# Mutating a nanobody against an isocitrate lyase/phosphoenolpyruvate mutase family protein

The target, an isocitrate lyase/phosphoenolpyruvate mutase family protein: MNESFGDLHHGVRPLVLPNAWDVPSALLLLAAGFPAVGTTSFGVAASAGRPDARRSTAAASLALARDLSRLPCHISVDIEDGYAESPDEVADYAAALPVAGVNIEDSTAERLVDPAAHAEKVAAVKERRPDLFVNARVDTFWLGQDAGTGATLRRALLYVEAGADGVFVPGTSDPDVLRELAAQLPVPLNVLVTPALGLTALTGLGVRRVSTGSLPYRAALHTAVETALAARDEGPLPAAVAYPDLQERLRRHGRT

The starting nanobody, numbered sequentially along its chain: QVQLQESGGGLVQAGGSLRLSCAASEHTLGIIYMGWFRQAPGKEREFVAAIAWAPGFTYYADSVKGRFTISRDNAKRTQYLQMSSLKPEDTAVYYCAADPYASPYDDAEEYDYWGQGTQVTVSS

Structure prediction before any mutation:
């Protein structure tokens, strides 16, 4: 029997969930030994030259999810706010994803939405796909809107009541906030990786999942620019995956 | 380079059980699938079972589903094939294999590393 994506949230250490934006990034993360990989709507949108949080990634994320579903790892898809106002349309989209989980956020166009309306989206997804892990993202701290522990918790508990399997709170590394959220939430708390708190500290606060968000994408772009500058300026070239290795991974992926 | 070493084969009565082990060298970083294939005399090598190393997903040939269980111990870099309710038609040389790429798990040609094989004989 296969270990579920949900089971990964209850280990001795938090689940470290790296984020991919294309097939090669996911393949390399799998090869590095990660049992689960998430997508990042930022990286998907940015690859197309578009800003995040504009509902521009629905088609691209579905296509990526289909490609990644052939990989032997759990896949969680970042579906922004669900790409629609209607809970039934959100559920139609989420149900079509051949993946283990989704992240869905309670903001549209960088503004918090009514939490009751977002809870209806969560409920509709869970009703259509009871097996899909729904990680309800609460954007209070991320957007600096109602950014306090109480308001965040009230939103999160409403989403849990609606069926959310986890809660994701980006935008804070305050240990007192994280400890209180983890203590009051009956589901795993997910945060972004932060240089302020290591995995041991986050574990002690009750955090069960640490995701990388857009960071791997932005680091890859940074390194790409540094490589070009090194070539121009005759400086040292950074390490890179070998061309024959990556090419072979892509050939084999095409055969699945 | 990955080096694979099988053990646990032998002679067993029909209906009996055996557990095969396959230890991988310290260089197993990057392995995506570990699998078992078998080859009976005069027949082609056939897929038996595979495990996706990182998440632990398991896959089985229809002929062994419900009777065989593949598992792994990450700390020991070892996979196991627990064989139960053995039948004479399970008699074969069993090969451990490893795929460092995300290739089709049931295609022997997609596995880059192979053990030497261990004989399993099921008497009627």
């Amino acid at each position: 029997m296969n270990e579920s994506f949900g089971d990964l949230h209850h280990g001795v250490r938090p689940l470290v969930l790296p984020n991919a934006w294309d097939v090669p990034s996911a393949l390399l993360l799998l090869a590095a030994g990660f049992p689960a990989v998430g997508t990042t709507s930022f990286g998907v949108a940015a690859s197309a030259g578009r800003p995040d949080a504009r509902r521009s990634t629905a088609a691209a994320s579905l296509a990526l999810a289909r490609d990644l579903s052939r990989l032997p790892c759990h896949i969680s898809v970042d579906i922004e706010d669900g790409y629609a106002e209607s809970p039934d349309e959100v559920a139609d989209y989420a149900a079509a994803l051949p993946v283990a989980g989704v992240n869905i956020e309670d903001s549209t166009a960088e503004r918090l939405v009514d939490p009751a309306a977002h809870a209806e989206k969560v409920a509709a997804v869970k009703e259509r796909r009871p097996d899909l892990f729904v990680n309800a993202r609460v954007d209070t701290f991320w957007l600096g809107q109602d950014a306090g522990t109480g308001a965040t918790l009230r939103r999160a508990l409403l989403y849990v009541e609606a069926g959310a399997d986890g809660v994701f709170v980006p935008g804070t590394s305050d240990p007192d906030v994280l400890r209180e959220l983890a203590a009051q939430l009956p589901v795993p708390l997910n945060v972004l990786v932060t240089p302020a708190l290591g995995l041991t500290a986050l574990t002690g606060l009750g955090v069960r999942r640490v995701s990388t968000g857009s960071l791997p994408y932005r680091a890859a772009l940074h390194t790409a620019v540094e490589t070009a500058l090194a070539a121009r300026d005759e400086g040292p070239l950074p390490a890179a995956v070998a061309y024959p290795d990556l090419q072979e991974r892509l050939r084999r992926h095409g055969r699945t | 380079q990955v080096q694979l070493q099988e053990s646990g084969g032998g002679l067993v009565q029909a209906g009996g059980s055996l557990r095969l082990s396959c230890a991988a060298s310290e260089h197993t970083l990057g392995i995506i699938y570990m699998g078992w294939f078998r080859q009976a005399p005069g027949k082609e090598r056939e897929f038996v079972a595979a495990i996706a190393w990182a998440p632990g997903f398991t896959y089985y040939a229809d002929s062994v589903k419900g009777r065989f269980t593949i598992s792994r111990d990450n700390a020991k870099r070892t996979q196991y094939l627990q064989m139960s309710s053995l039948k004479p038609e399970d008699t074969a040389v069993y090969y451990c294999a490893a795929d460092p790429y995300a290739s089709p798990y049931d295609d022997a040609e997609e596995y880059d590393y192979w053990g030497q094989g261990t004989q399993v004989t099921v008497s009627s």

All structures and binding effects were computed, not measured.

1. With proline in place of Asp99 in the binder's CDR3, the modelled interaction got far weaker. The aspartate had formed a salt bridge with target Arg252, but the variant could not be placed reliably, so its contacts were unknown. Proline restricts the backbone and lacks an amide hydrogen, so it may have distorted the loop. The starting design remained the running best.

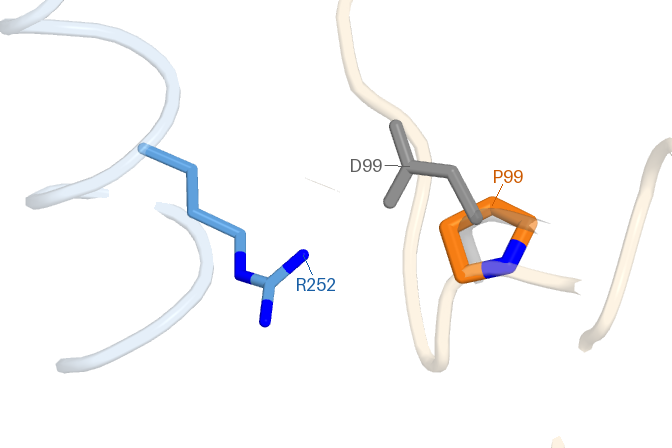
Proline (orange) in place of binder Asp99 (gray), with target Arg252 (blue). Dashes in these pictures mark polar contacts in a single prediction; a bond that most other predictions lack is treated as absent in the text.

2. Isoleucine in place of Tyr101, also in CDR3, greatly reduced predicted binding and was dropped. The tyrosine had rested against Glu248, Arg249 and Arg252 on a target helix, whereas the variant had no trustworthy binding geometry. A broad aromatic ring probably covered these long side chains better than a short, branched group could.

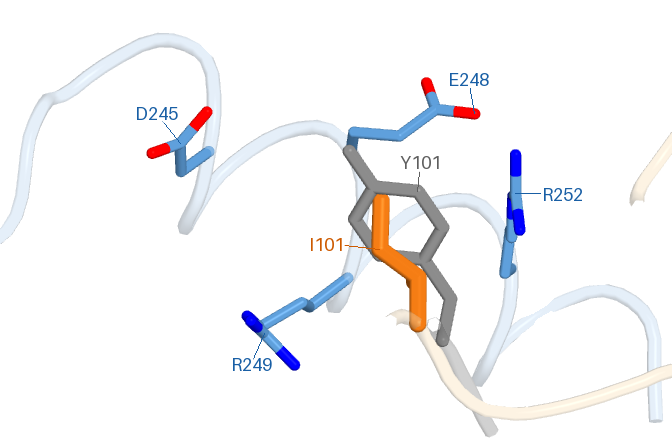
Isoleucine in place of binder Tyr101, with target Asp245, Glu248, Arg249 and Arg252.

3. Valine in place of Ala102 in CDR3 improved predicted binding, making this variant the running best. Alanine had only grazed a largely hydrophobic patch. Valine packed against target Leu27 and Pro72 and formed a main-chain hydrogen bond with target His253. Better filling of the patch apparently outweighed the loss of a hydrogen bond between binder Ser103 and target Arg252.

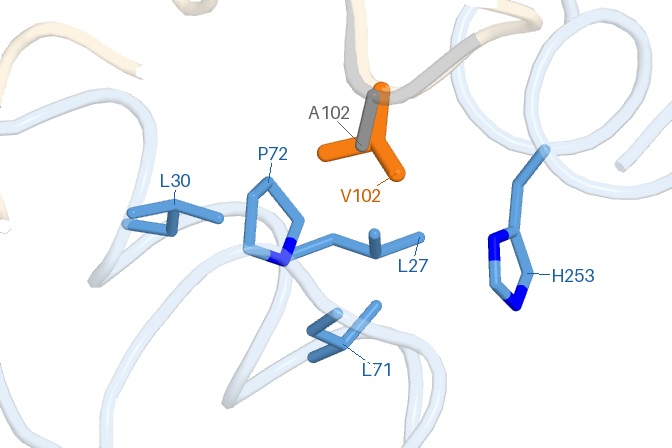
Valine in place of binder Ala102, with target Leu27, Leu30, Leu71, Pro72 and His253.

4. The variant with arginine in place of Val102 scored far below the running best. It had no dependable pose to compare with valine's packing and backbone hydrogen bond. A long, charged side chain was probably a poor match for the nonpolar space beside target Leu27 and Pro72. Valine stayed.

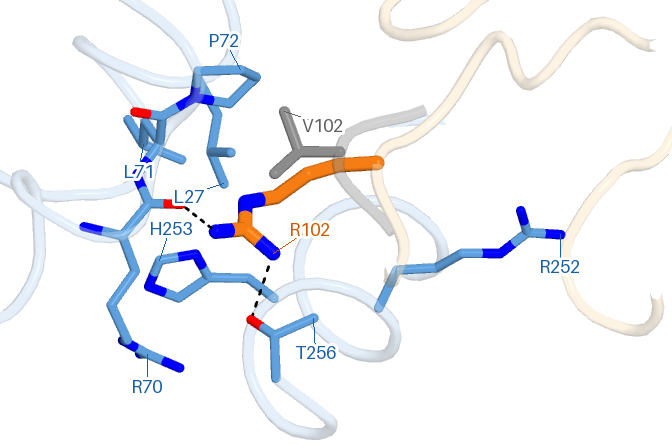
Arginine in place of binder Val102, with target Leu27, Pro72, Arg252 and His253.

5. Tyrosine in place of Ser103 in CDR3 made the modelled interaction much weaker and was discarded. Serine had lain against target Arg252; tyrosine instead packed against target Arg70 and hydrogen-bonded to its backbone. Despite some new packing elsewhere, binder Val102 lost its bond to target His253, and binder Pro104 and Phe57 lost packing with target Arg255 and Asn2, respectively. The large ring may have pushed the loop out of position.

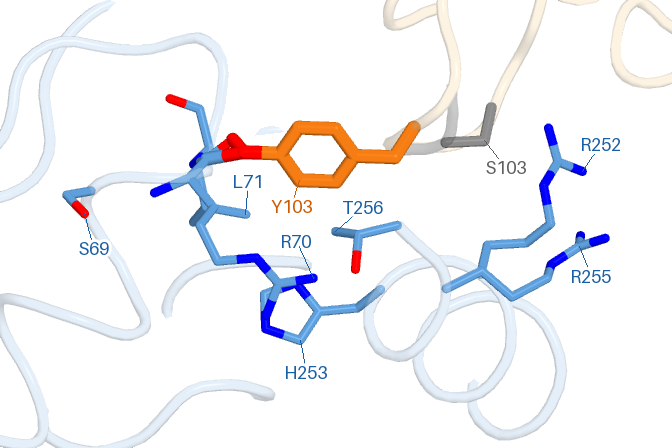
Tyrosine in place of binder Ser103, with target Arg70, Arg252, His253 and Arg255.

6. With leucine in place of Asp99, the nanobody was predicted to bind more tightly and became the running best. Leucine gave up the salt bridge and hardly reached target Arg252. Binder Pro55 gained packing with target Pro72, as did binder Glu110 with target Arg255, while binder Phe57 and Thr58 lost contacts with target Asn2. These exchanges did not clearly explain the gain. They did show that the salt bridge was dispensable in the model, suggesting that proline's earlier cost came from the backbone.

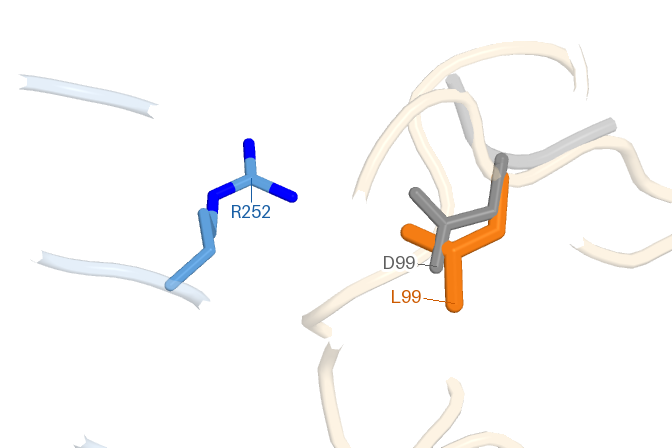
Leucine in place of binder Asp99, with target Arg252.

7. Leucine in place of Gly56 in CDR2 reduced predicted binding, so glycine was retained. Glycine had only brushed target Asn2, whereas leucine packed against target Glu3 and made a main-chain hydrogen bond with it. Binder Phe57 and Thr58 also regained contacts with target Asn2. The added contacts left the decline unexplained; perhaps the loop needed a backbone shape that glycine adopts more easily.

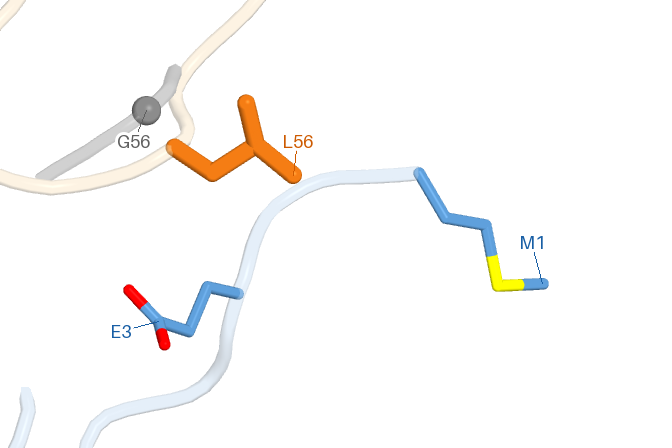
Leucine in place of binder Gly56, with target Met1 and Glu3.

8. Tryptophan in place of Ile32 in CDR1 scored far below the running best and was not kept. Isoleucine had sat against Leu30 and Ala31 on a target helix. Tryptophan exchanged the target Ala31 contact for Leu27, Leu71 and Pro72, reaching the patch used by binder Val102. Its bulky ring may therefore have crowded a space that was already well filled.

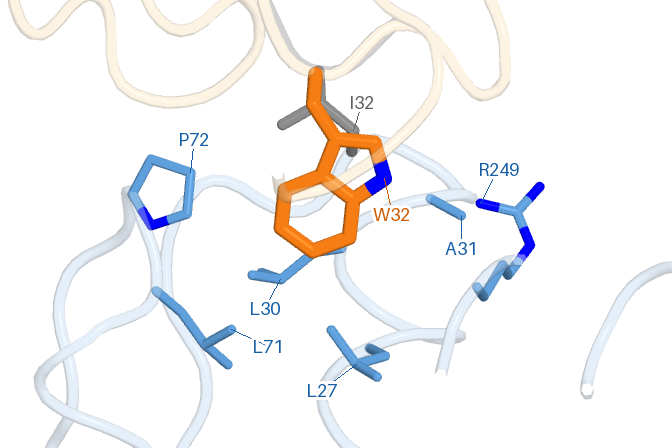
Tryptophan in place of binder Ile32, with target Leu27, Leu30, Ala31, Leu71 and Pro72.

9. With alanine in place of Pro55 in CDR2, the modelled interaction got stronger, giving a new running best. Proline had touched target loop residues Pro35, Pro72 and Cys73. Alanine kept only the first of these, but binder Ala52 gained packing against target Pro72. Removing the rigid ring possibly let CDR2 settle more comfortably on this surface.

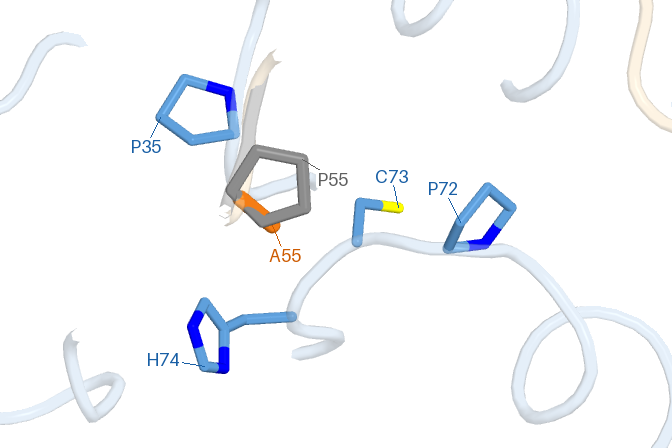
Alanine in place of binder Pro55, with target Pro35, Pro72, Cys73 and His74.

10. Tyrosine in place of Leu29 in CDR1 left predicted binding essentially unchanged, and the running best kept its leucine. Both side chains packed against target Ala32. That residue's lone methyl group presumably offered little extra surface for an aromatic ring to cover.

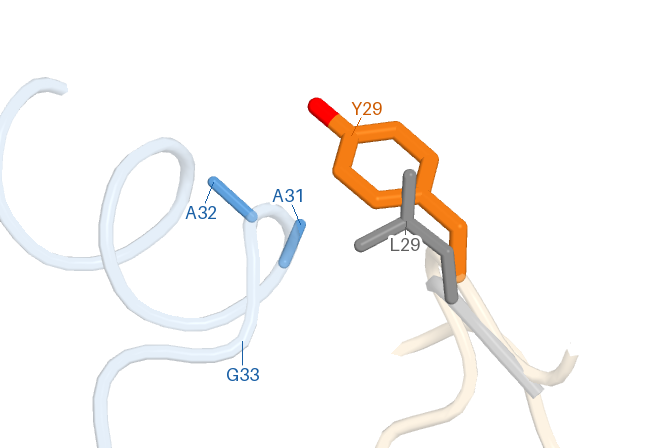
Tyrosine in place of binder Leu29, with target Ala31, Ala32 and Gly33.

11. The variant with tyrosine in place of Glu110 in CDR3 was predicted to bind more weakly and was set aside. Tyrosine preserved the backbone hydrogen bond to target Arg252 and the packing against target Arg255, but lost glutamate's salt bridges to both. Binder Pro104 also lost its packing with target Arg255. A negative charge seemed to suit this position, facing neighbouring arginines.

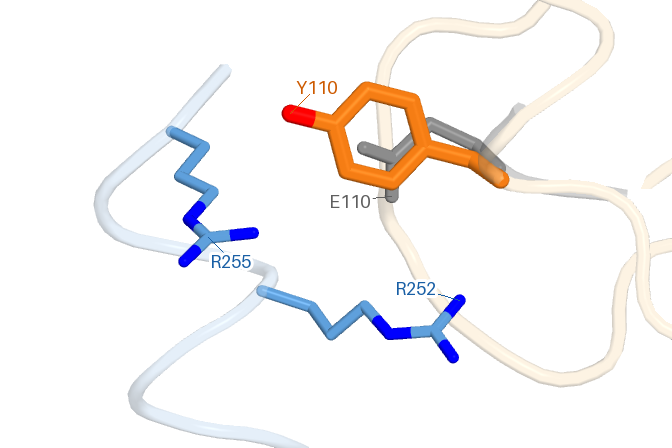
Tyrosine in place of binder Glu110, with target Arg252 and Arg255.

12. Valine in place of Phe57 in CDR2 weakened the modelled interaction. Phenylalanine had stretched across target Pro72, Cys73 and His74, where a loop runs into a strand. Valine lost that packing and made only a glancing contact with target Asn2. It was probably too short to cover the surface, despite being hydrophobic. Phenylalanine stayed.

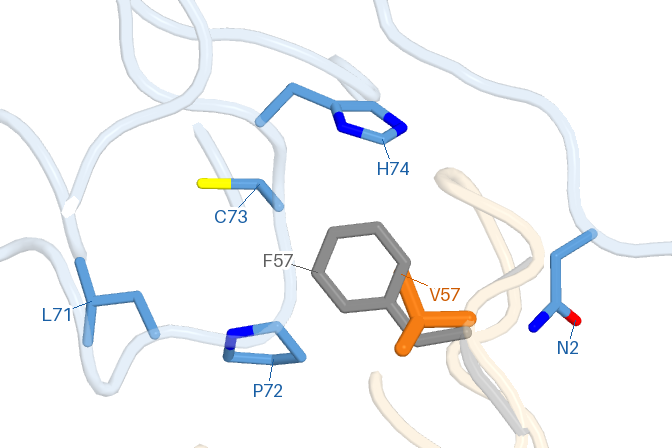
Valine in place of binder Phe57, with target Asn2, Pro72, Cys73 and His74.

13. With valine in place of Ser103, predicted binding was reduced, and the running best stood. Valine still packed against target Arg252, but binder Val102 lost its hydrogen bond to target His253, just as with tyrosine here. Binder Ala52 and Ala54 also lost packing, although binder Ile32 gained some. Together, these variants suggested that extra bulk at position 103 disturbed the neighbouring backbone.

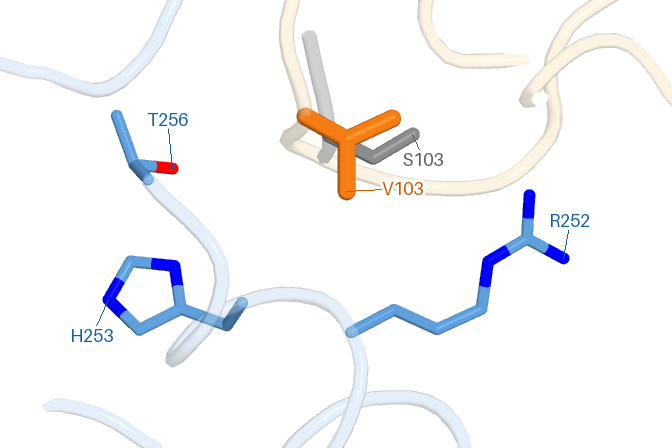
Valine in place of binder Ser103, with target Arg252, His253 and Thr256.

14. Alanine in place of Leu29 scored about level with the running best and was not adopted. Packing against target Ala32 disappeared, as did the main-chain hydrogen bond between binder Gly30 and target Ala31. Since neither enlarging nor trimming this side chain mattered much, it probably contributed little.

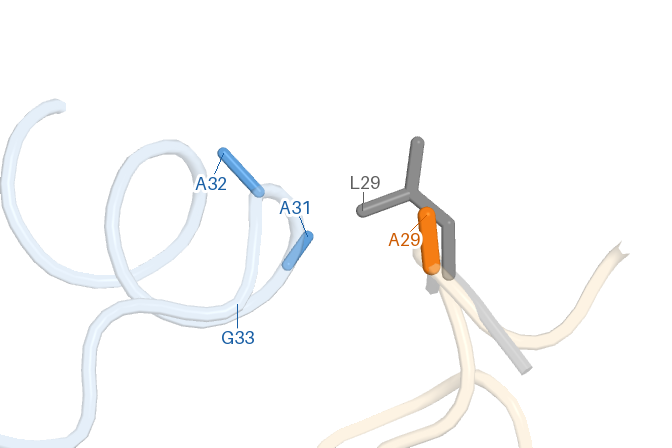
Alanine in place of binder Leu29, with target Ala31, Ala32 and Gly33.

15. Tryptophan in place of Tyr59 in CDR2 made no appreciable difference to predicted binding, so tyrosine remained. Each ring merely skimmed target Pro72, suggesting that this position lay too near the rim of the interface to benefit from a larger one.

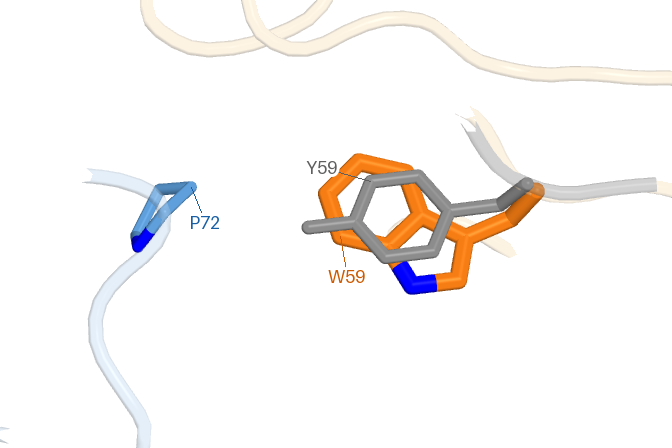
Tryptophan in place of binder Tyr59, with target Pro72.

The best design overall was variant 9, which carried alanine in place of Pro55, leucine in place of Asp99 and valine in place of Ala102. It was predicted to bind far more tightly than the starting nanobody, and its interface was modelled with confidence.

Its sequence: QVQLQESGGGLVQAGGSLRLSCAASEHTLGIIYMGWFRQAPGKEREFVAAIAWAAGFTYYADSVKGRFTISRDNAKRTQYLQMSSLKPEDTAVYYCAALPYVSPYDDAEEYDYWGQGTQVTVSS

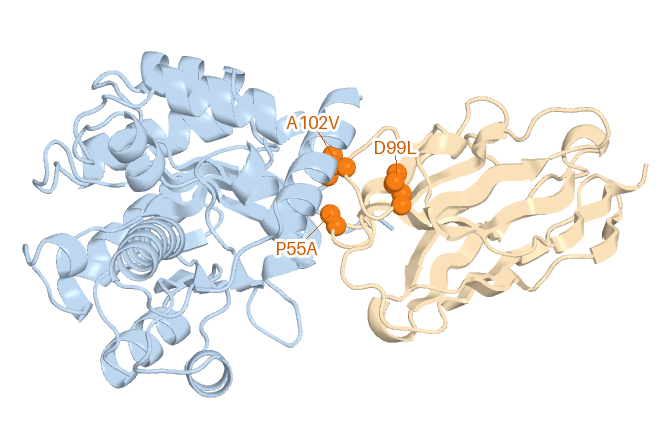
The whole final complex, with the target pale blue, the binder pale orange and the side chains that differ from the start as orange spheres.

Against this target, the predictions favor a binder that covers the nonpolar surface around target Leu27, Leu30 and Pro72 while engaging the arginine-rich helix around target Arg252. On the nonpolar side, they favor moderately sized hydrophobic residues, namely binder Ile32 and Val102, along with an aromatic ring at binder position 57 and small residues, alanine and glycine, at 55 and 56. Facing the helix, they favor the binder's aromatic Tyr101, small Ser103 and acidic Glu110. Charge pairing is not preferred everywhere, since leucine at binder position 99 scored above aspartate. Binder positions 29 and 59 appear tolerant of the mutations tried.

The predictions argue against proline at binder position 99, arginine at 102, added bulk at 32, 56 or 103, and removal of the rings at 57 and 101 or the charge at 110. They favor side chains sized to the available space over those that simply touch more of the target.